# Mutating a minibinder against staphylococcal RecQ

The target is the ATP-dependent DNA helicase RecQ from Staphylococcus.

Target sequence: MILQLKKLLSNEVEVFTTPFKQKATEKVFINTVEGVDRVLFSQLVEVRKKLSDKLTIAPVSIFSDYTLEEFAKRKPASKQDMINIDGVGSYKLKHYCPAFLETIQNYKAKV

Starting binder: MKEKLYNYFLKKHGKKLSSPSLKKLFKRYVRKLKKMSFSEEEIIDIIEMFDDLNEYEMIAQLEYLLKQ

The two are predicted to dock like this:
Amino acid sequence: MILQLKKLLSNEVEVFTTPFKQKATEKVFINTVEGVDRVLFSQLVEVRKKLSDKLTIAPVSIFSDYTLEEFAKRKPASKQDMINIDGVGSYKLKHYCPAFLETIQNYKAKV
Amino acid sequence: MKEKLYNYFLKKHGKKLSSPSLKKLFKRYVRKLKKMSFSEEEIIDIIEMFDDLNEYEMIAQLEYLLKQ
């Protein structure tokens, strides 16, 4: 059972309670060329990769780069904020968004 | 009733696929899923996951699992 066992492991994926660490100097020089925080975007790409590996779901089938750029730009604070962003449906909101919200919240607390 | 769930899966999401070769790819994917002995609840969850996928994302998922 790939998806359900990984779904059970995804319920324990809340192990992202320990924020992954980034170099502090990169946070001072945020790249906002298109209004997108590229340091945060890079962290969100890593969250997607970890979910992709853990769940055996193609990265684009979790969230496209476009959606991650919107997350890095808008920095949603809640599921209610996230559902309004293109590419976020009900399944993705329930199963994937918590990991991304935690990362965004932790990033904002360090800036 | 697992057979009915997999037939529903093929019929519901197969409509997203624009070519016969892609529909064959999806049949291979479902055949691989059948070998994994998922419960009915797990099959339903897989079907729901595909609800949020467009054709491009669906194709990526099919290829990703079949590569495993």

Every structure and every change in binding described here is a computed prediction, not a measurement.

## 1. Aspartate 45 to glutamate, aspartate 52 to tyrosine

The starting binder is the first template. In its third helix, Asp45 hydrogen-bonds to and rests against target Tyr91. Binder Asp52 lies against target Gly89, Tyr91 and Lys92 and hydrogen-bonds to the backbone of Ser90, Tyr91 and Lys92.

Given these mutations, predicted binding drops steeply, and no reliable complex emerges. A small carboxylate suits a run of backbone NH groups, so losing Asp52 is a plausible cause, though the longer side chain at 45 may contribute.

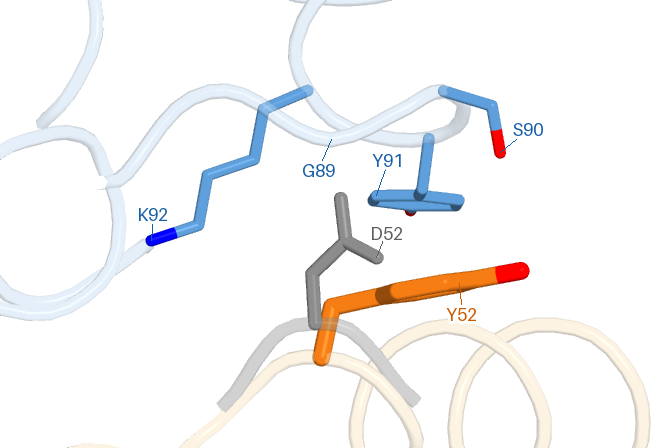
Aspartate 52 to tyrosine beside target Gly89, Ser90, Tyr91 and Lys92, with the old side chain gray, the new one orange and target residues blue. In every panel, a dashed line is a polar contact in that particular model; the discussion ignores those that don't recur across predictions.

## 2. Glutamate 41 to glutamine, glutamate 57 to leucine

Binder Glu41 has no lasting target contact. Glu57, in the fourth helix, touches target Val60 and Ser61, hydrogen-bonds to Ser61 through its own backbone, and forms a salt bridge with target Lys92.

Under this pair, computed affinity goes far down, and the binder's placement becomes uncertain. Leucine offers the lysine no polar partner, which may matter, but the two mutations are not separated.

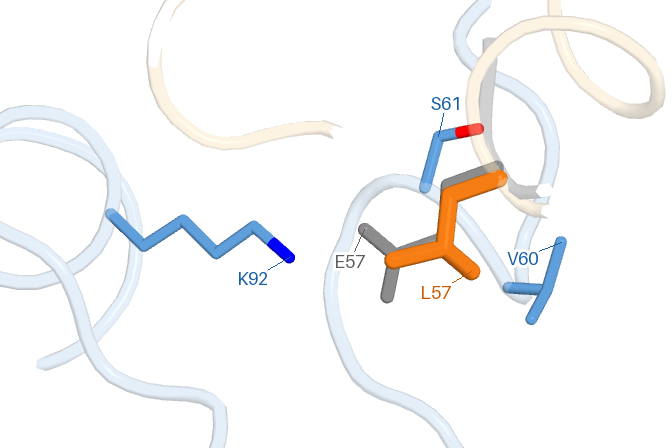
Glutamate 57 to leucine, overlaid on the template's pose, with target Val60, Ser61 and Lys92.

## 3. Glutamate 42 to histidine, aspartate 52 to tyrosine

Binder Glu42 makes no regular contact, whereas Asp52 holds the target backbone from Ser90 to Lys92.

In the prediction, these mutations seem to diminish affinity greatly. The binder shifts: His42 grazes target Leu55, and Tyr52 leans on target Tyr91 without aspartate's hydrogen bonds. Binder Asp45 trades its earlier contacts with Tyr91 for a backbone hydrogen bond, Tyr56 leaves target Val60, and Tyr64 reaches target Pro59. Ring packing appears a poor replacement for the polar network.

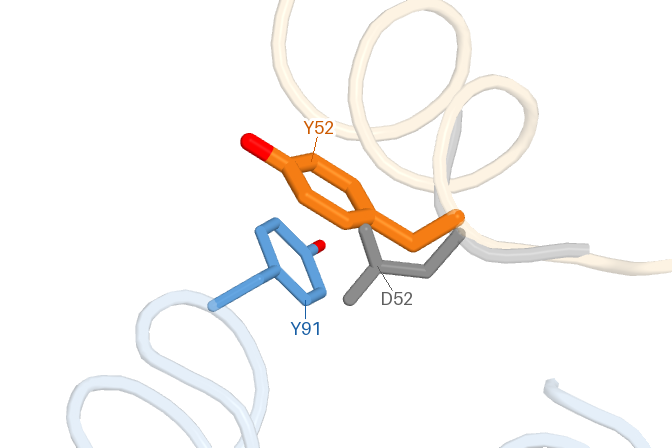
Aspartate 52 to tyrosine near target Tyr91, with the old binder overlaid on the new pose.

## 4. Glutamate 41 to histidine, glutamate 57 to serine

Binder Glu41 is free of steady contacts, while Glu57 meets target Val60, Ser61 and Lys92.

Modelled binding of this candidate drops sharply, with no dependable pose. Serine is polar but probably too short to reach the target lysine. Position 41 again changes too, so the blame is uncertain.

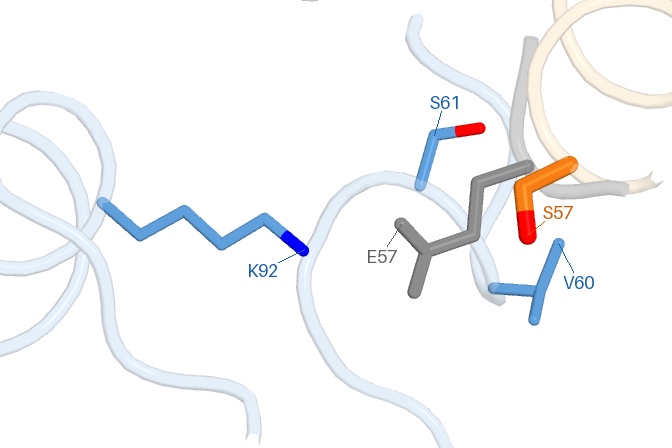
Glutamate 57 to serine, overlaid on the template's pose, with target Val60, Ser61 and Lys92.

## 5. Aspartate 52 to leucine

This mutation alone replaces the binder carboxylate that bonds to the backbone of target Ser90, Tyr91 and Lys92.

With leucine there, expected affinity goes down heavily, and the complex cannot be placed with confidence. This isolates position 52. Leucine branches like aspartate but accepts no side-chain hydrogen bonds, so the site likely needs the polar chemistry as well as the shape.

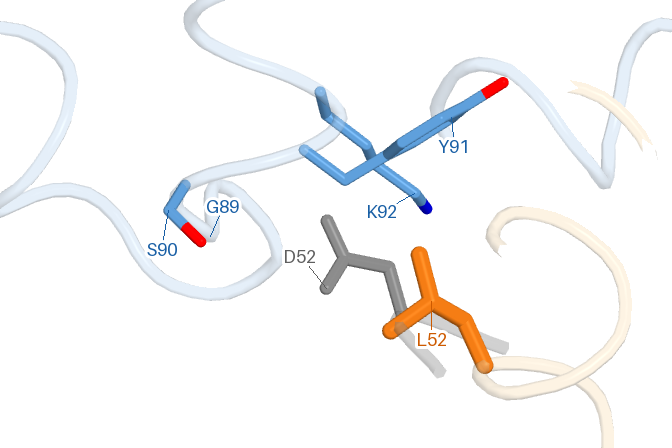
Aspartate 52 to leucine beside target Gly89, Ser90, Tyr91 and Lys92.

## 6. Phenylalanine 38 to methionine, aspartate 52 to arginine

Binder Phe38 sits in a loop without steady target contact. Asp52 faces the start of the target helix bearing Tyr91.

The pair seems to diminish computed affinity severely, leaving no trustworthy pose. The start of a helix tends to favor negative charge, so a long, positive arginine is probably a mismatch. The effect of Met38 is unknown.

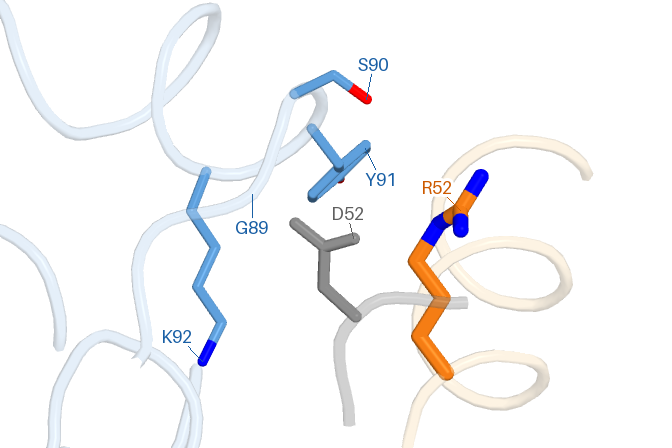
Aspartate 52 to arginine beside target Gly89, Ser90, Tyr91 and Lys92.

## 7. Proline 20 to lysine

Pro20 lies in the binder's second helix and has no sustained contact with the target.

Given this mutation, predicted binding rises, and the candidate becomes the template. Lys20 makes no steady contact either, so the interface does not explain the gain. An effect on the binder's own fold is possible.

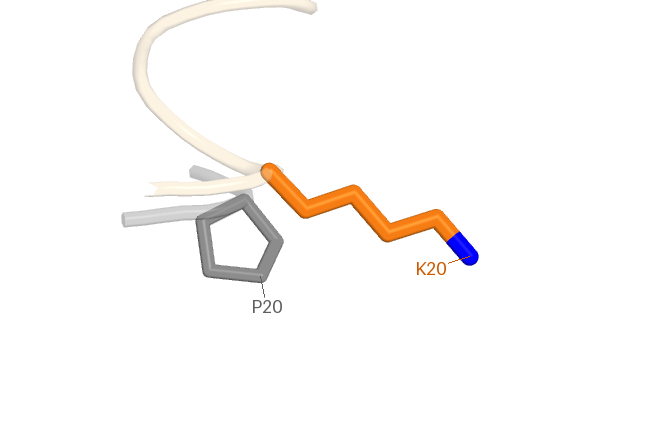
Proline 20 to lysine, with no target residue near enough to draw.

## 8. Glutamine 61 to tyrosine, leucine 65 to phenylalanine

In the binder's fourth helix, Gln61 hydrogen-bonds to the backbone of target Thr56 and Ala58 and lies against Ile57. Binder Leu65 only brushes Thr56.

Under these mutations, modelled affinity goes down a long way. Tyr61 still touches target Ile57 but loses the hydrogen bonds, and Phe65 finds no stable partner. Binder Glu48 also lets go of target Tyr91, and Met49 of target Ile57. Glutamine's amide can both donate and accept hydrogen bonds, which likely suits this target loop better than a bulky ring.

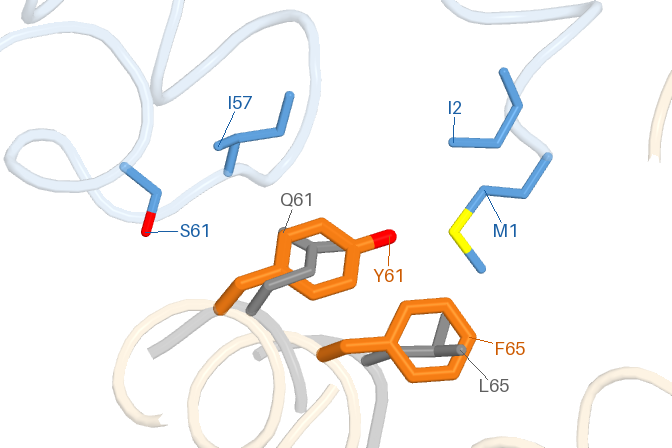
Glutamine 61 to tyrosine and leucine 65 to phenylalanine with target Met1, Ile2, Ile57 and Ser61, the old binder overlaid on the new pose.

## 9. Aspartate 52 to glutamine, glutamate 57 to phenylalanine

Both binder residues meet target Lys92, Asp52 at its backbone and Glu57 through a salt bridge. Asp52 also bonds to target Ser90 and Tyr91, and Glu57 to Ser61.

The mutations seem to weaken predicted affinity drastically, and no convincing complex forms. Removing both negative charges beside the lysine is a likely reason, though their shares cannot be separated.

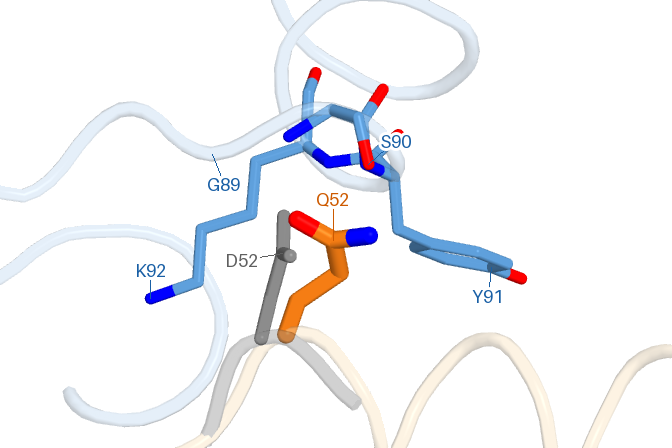
Aspartate 52 to glutamine, overlaid on the template's pose, with target Gly89, Ser90, Tyr91 and Lys92.

## 10. Glutamine 61 to methionine, tyrosine 64 to tryptophan

Binder Gln61 bonds to the target loop at Thr56 and Ala58. Binder Tyr64 covers target Thr56, Ile57 and Ala58 and hydrogen-bonds to Ser52.

Computed binding, given both changes, falls steeply, and the pose is unresolved. Methionine lacks the amide, and tryptophan may crowd the loop. Either could be responsible.

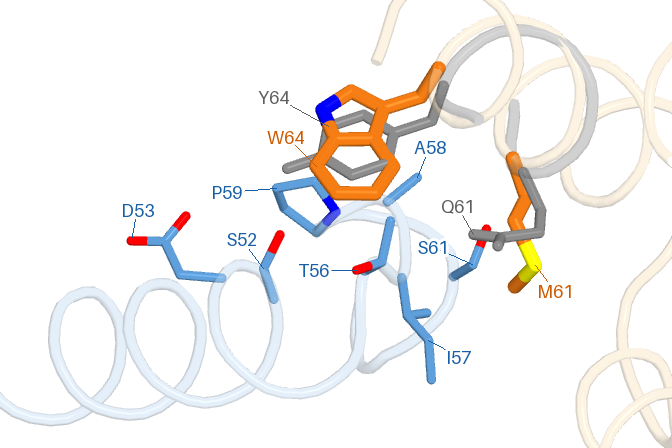
Glutamine 61 to methionine and tyrosine 64 to tryptophan, overlaid on the template's pose, with target Ser52, Thr56, Ile57 and Ala58.

## 11. Methionine 49 to glutamine, tyrosine 64 to aspartate

Binder Met49 spans target Ile57 and Tyr91, while Tyr64 lies along the target loop from Thr56 to Ala58 and bonds to Ser52.

Under this pair, expected affinity goes sharply down, with no credible placement of the binder. Both mutations put strongly polar groups where there was nonpolar surface, which probably undermines packing around target Ile57.

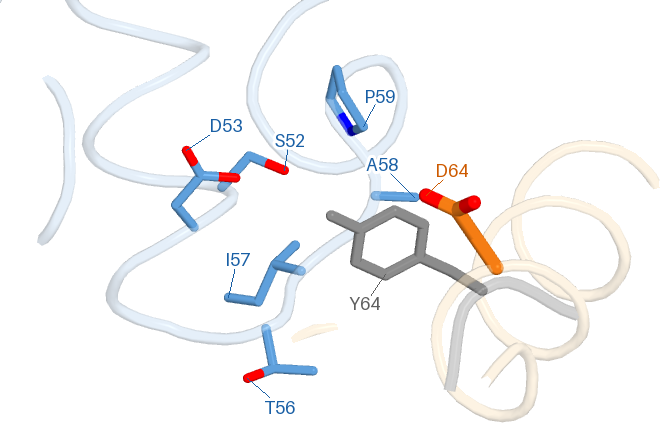
Tyrosine 64 to aspartate, overlaid on the template's pose, with target Ser52, Thr56, Ile57 and Ala58.

## 12. Glycine 14 to valine

Gly14, in the binder's first helix, has no regular target contact.

Valine seems to diminish modelled affinity greatly. It makes no steady contact itself, yet binder Asp45 loses its hold on target Tyr91, and Glu57 stops resting against target Ser61. A branched side chain may strain the fold where glycine fits, disturbing the interface from a distance.

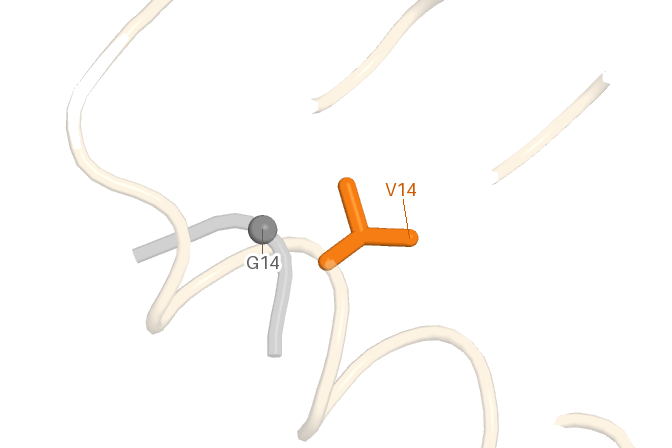
Glycine 14 to valine, with no target residue within drawing range.

## 13. Arginine 28 to lysine

Arg28 belongs to the binder's second helix and does not consistently touch the target.

With lysine, predicted binding stays about level, and the template is unchanged. Lys28 is equally uninvolved and keeps the positive charge, which probably explains the tolerance.

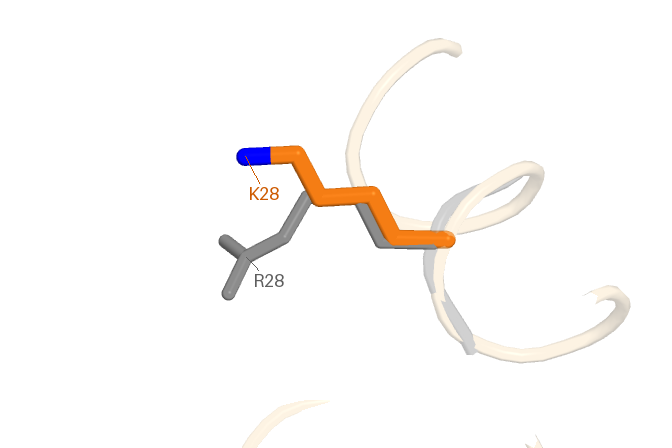
Arginine 28 to lysine, with no target residue close enough to show.

## 14. Aspartate 45 to valine

Binder Asp45 both touches and hydrogen-bonds to target Tyr91.

Under this single mutation, computed affinity plunges, and no reliable pose remains. Valine cannot make the side-chain hydrogen bond and is a mediocre helix former. Candidate 1 carried glutamate here, but its accompanying mutation leaves open whether a longer acid would serve.

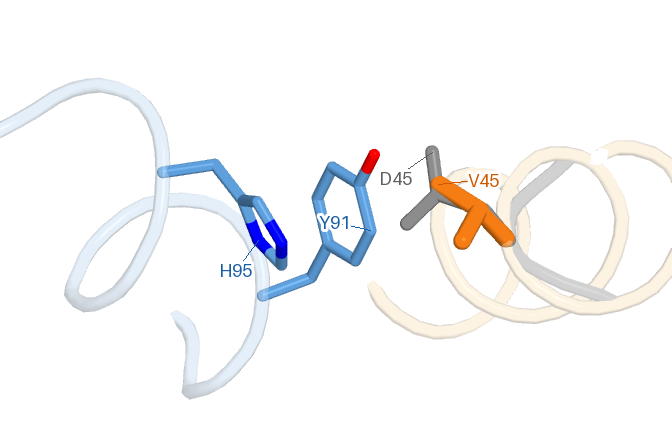
Aspartate 45 to valine, overlaid on the template's pose, with target Tyr91 and His95.

## 15. Lysine 16 to arginine, glutamate 57 to glutamine

Lys16, in the binder's first helix, has no lasting target contact. Binder Glu57 touches target Ser61, bonds to it through the backbone, and pairs with Lys92.

The mutations seem to enhance predicted affinity, and this candidate becomes the template. Arg16 makes no steady contact. Gln57 keeps the Ser61 contacts, hydrogen-bonds to target Lys92, and both touches Val60 and bonds to its backbone. Unlike leucine, serine and phenylalanine, glutamine preserves glutamate's reach and polar tip, which may be why it fits. Neither mutation can be credited alone.

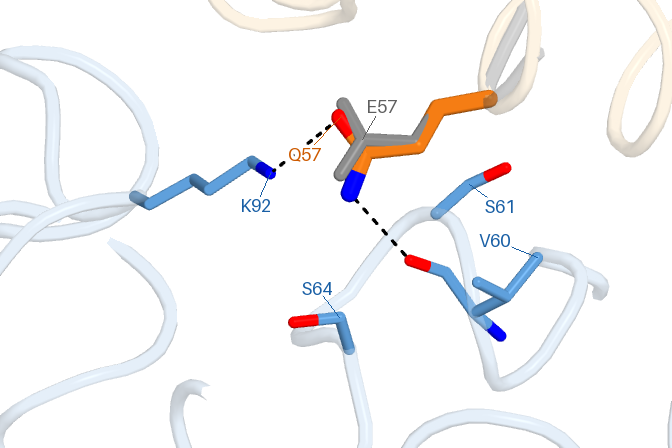
Glutamate 57 to glutamine with target Val60, Ser61 and Lys92, the old binder overlaid on the new pose.

## 16. Glutamine 57 to glutamate, leucine 65 to phenylalanine

Binder Gln57 engages target Val60, Ser61 and Lys92. In this template, binder Leu65 rests on target Leu9.

Given this pair, modelled binding rises, making the candidate the new template. The binder shifts, and Glu57 regains the salt bridge to target Lys92 while giving up Val60. Phe65 settles against target Thr56, binder Tyr64 adds target Pro59, and Asp52 no longer packs against Lys92, though it still bonds to that backbone.

The salt bridge, the wider aromatic cover or both may account for the gain. Phe65 also appeared in candidate 8, which suggests that Tyr61 was the difficulty there, although the templates differ.

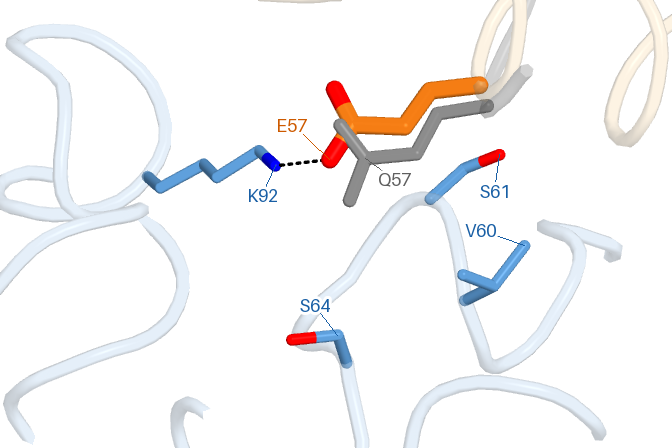
Glutamine 57 to glutamate with target Val60, Ser61 and Lys92.

## 17. Tyrosine 64 to phenylalanine

Binder Tyr64 now covers target Thr56, Ile57, Ala58 and Pro59 and hydrogen-bonds to Ser52.

Under this mutation, expected affinity holds roughly steady, and the template keeps tyrosine. Phe64 preserves the packing but loses the hydrogen bond, so the ring appears to matter more than the hydroxyl.

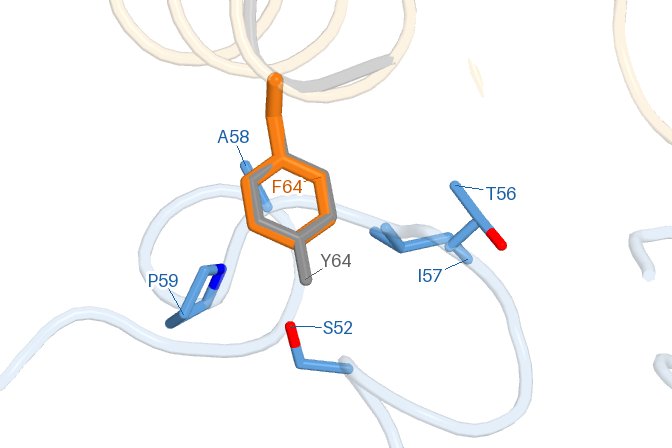
Tyrosine 64 to phenylalanine with target Ser52, Thr56, Ile57, Ala58 and Pro59, the old binder overlaid on the new pose.

## 18. Alanine 60 to tyrosine

Ala60, in the binder's fourth helix, lightly contacts target Ala58, Val60 and Ser61.

Tyrosine seems to diminish computed affinity, and the template stands. Tyr60 does press against target Val60, so the contacts offer no clear explanation. The ring may be too large for this spot.

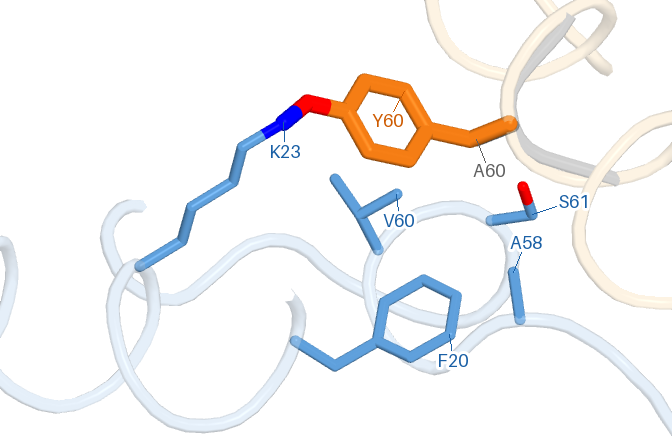
Alanine 60 to tyrosine with target Ala58, Val60 and Ser61, the old binder overlaid on the new pose.

## What the target wants from a binder

Candidate 16 is the best overall, with a confidently modelled interface and far better predicted binding than the start. It carries lysine 16 to arginine, proline 20 to lysine and leucine 65 to phenylalanine.

Final binder: MKEKLYNYFLKKHGKRLSSKSLKKLFKRYVRKLKKMSFSEEEIIDIIEMFDDLNEYEMIAQLEYFLKQ

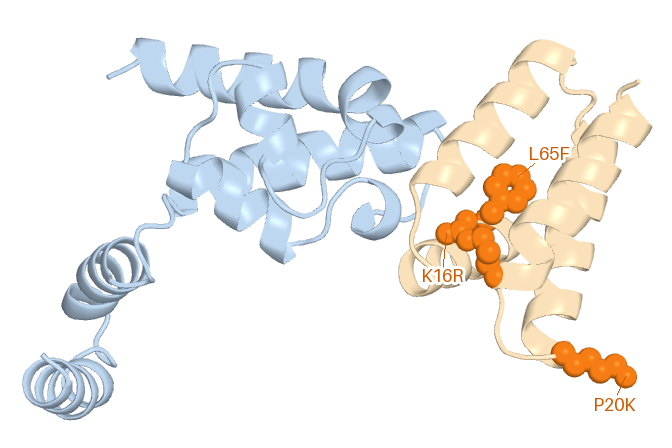
The final complex, with the target pale blue, the binder pale orange and side chains that differ from the start as orange spheres.

Around target Ser90, Tyr91 and Lys92, the predictions favor polar partners of the right length: binder Asp52 for the backbone, Asp45 for the tyrosine, and glutamate or glutamine at 57 for the lysine. Binder Glu48 adds packing on Tyr91, and the nonpolar Met49 links that ring to target Ile57.

Along the target stretch from Thr56 to Ser61, they favor binder Gln61 for backbone hydrogen bonds, tyrosine or phenylalanine at 64, and a small residue at 60. Binder Phe65 and Gln68 cover target Thr56, while Leu53 and Tyr56 rest on target Ser61 and Val60, respectively. Several of these preferences rest on paired mutations or on contacts alone.

The predictions argue against replacing Asp52, putting valine at 45, or introducing nonpolar side chains at 57 and 61. Away from the interface, they favor lysine over proline at 20 and glycine over valine at 14, so residues that make no steady target contact still deserve care.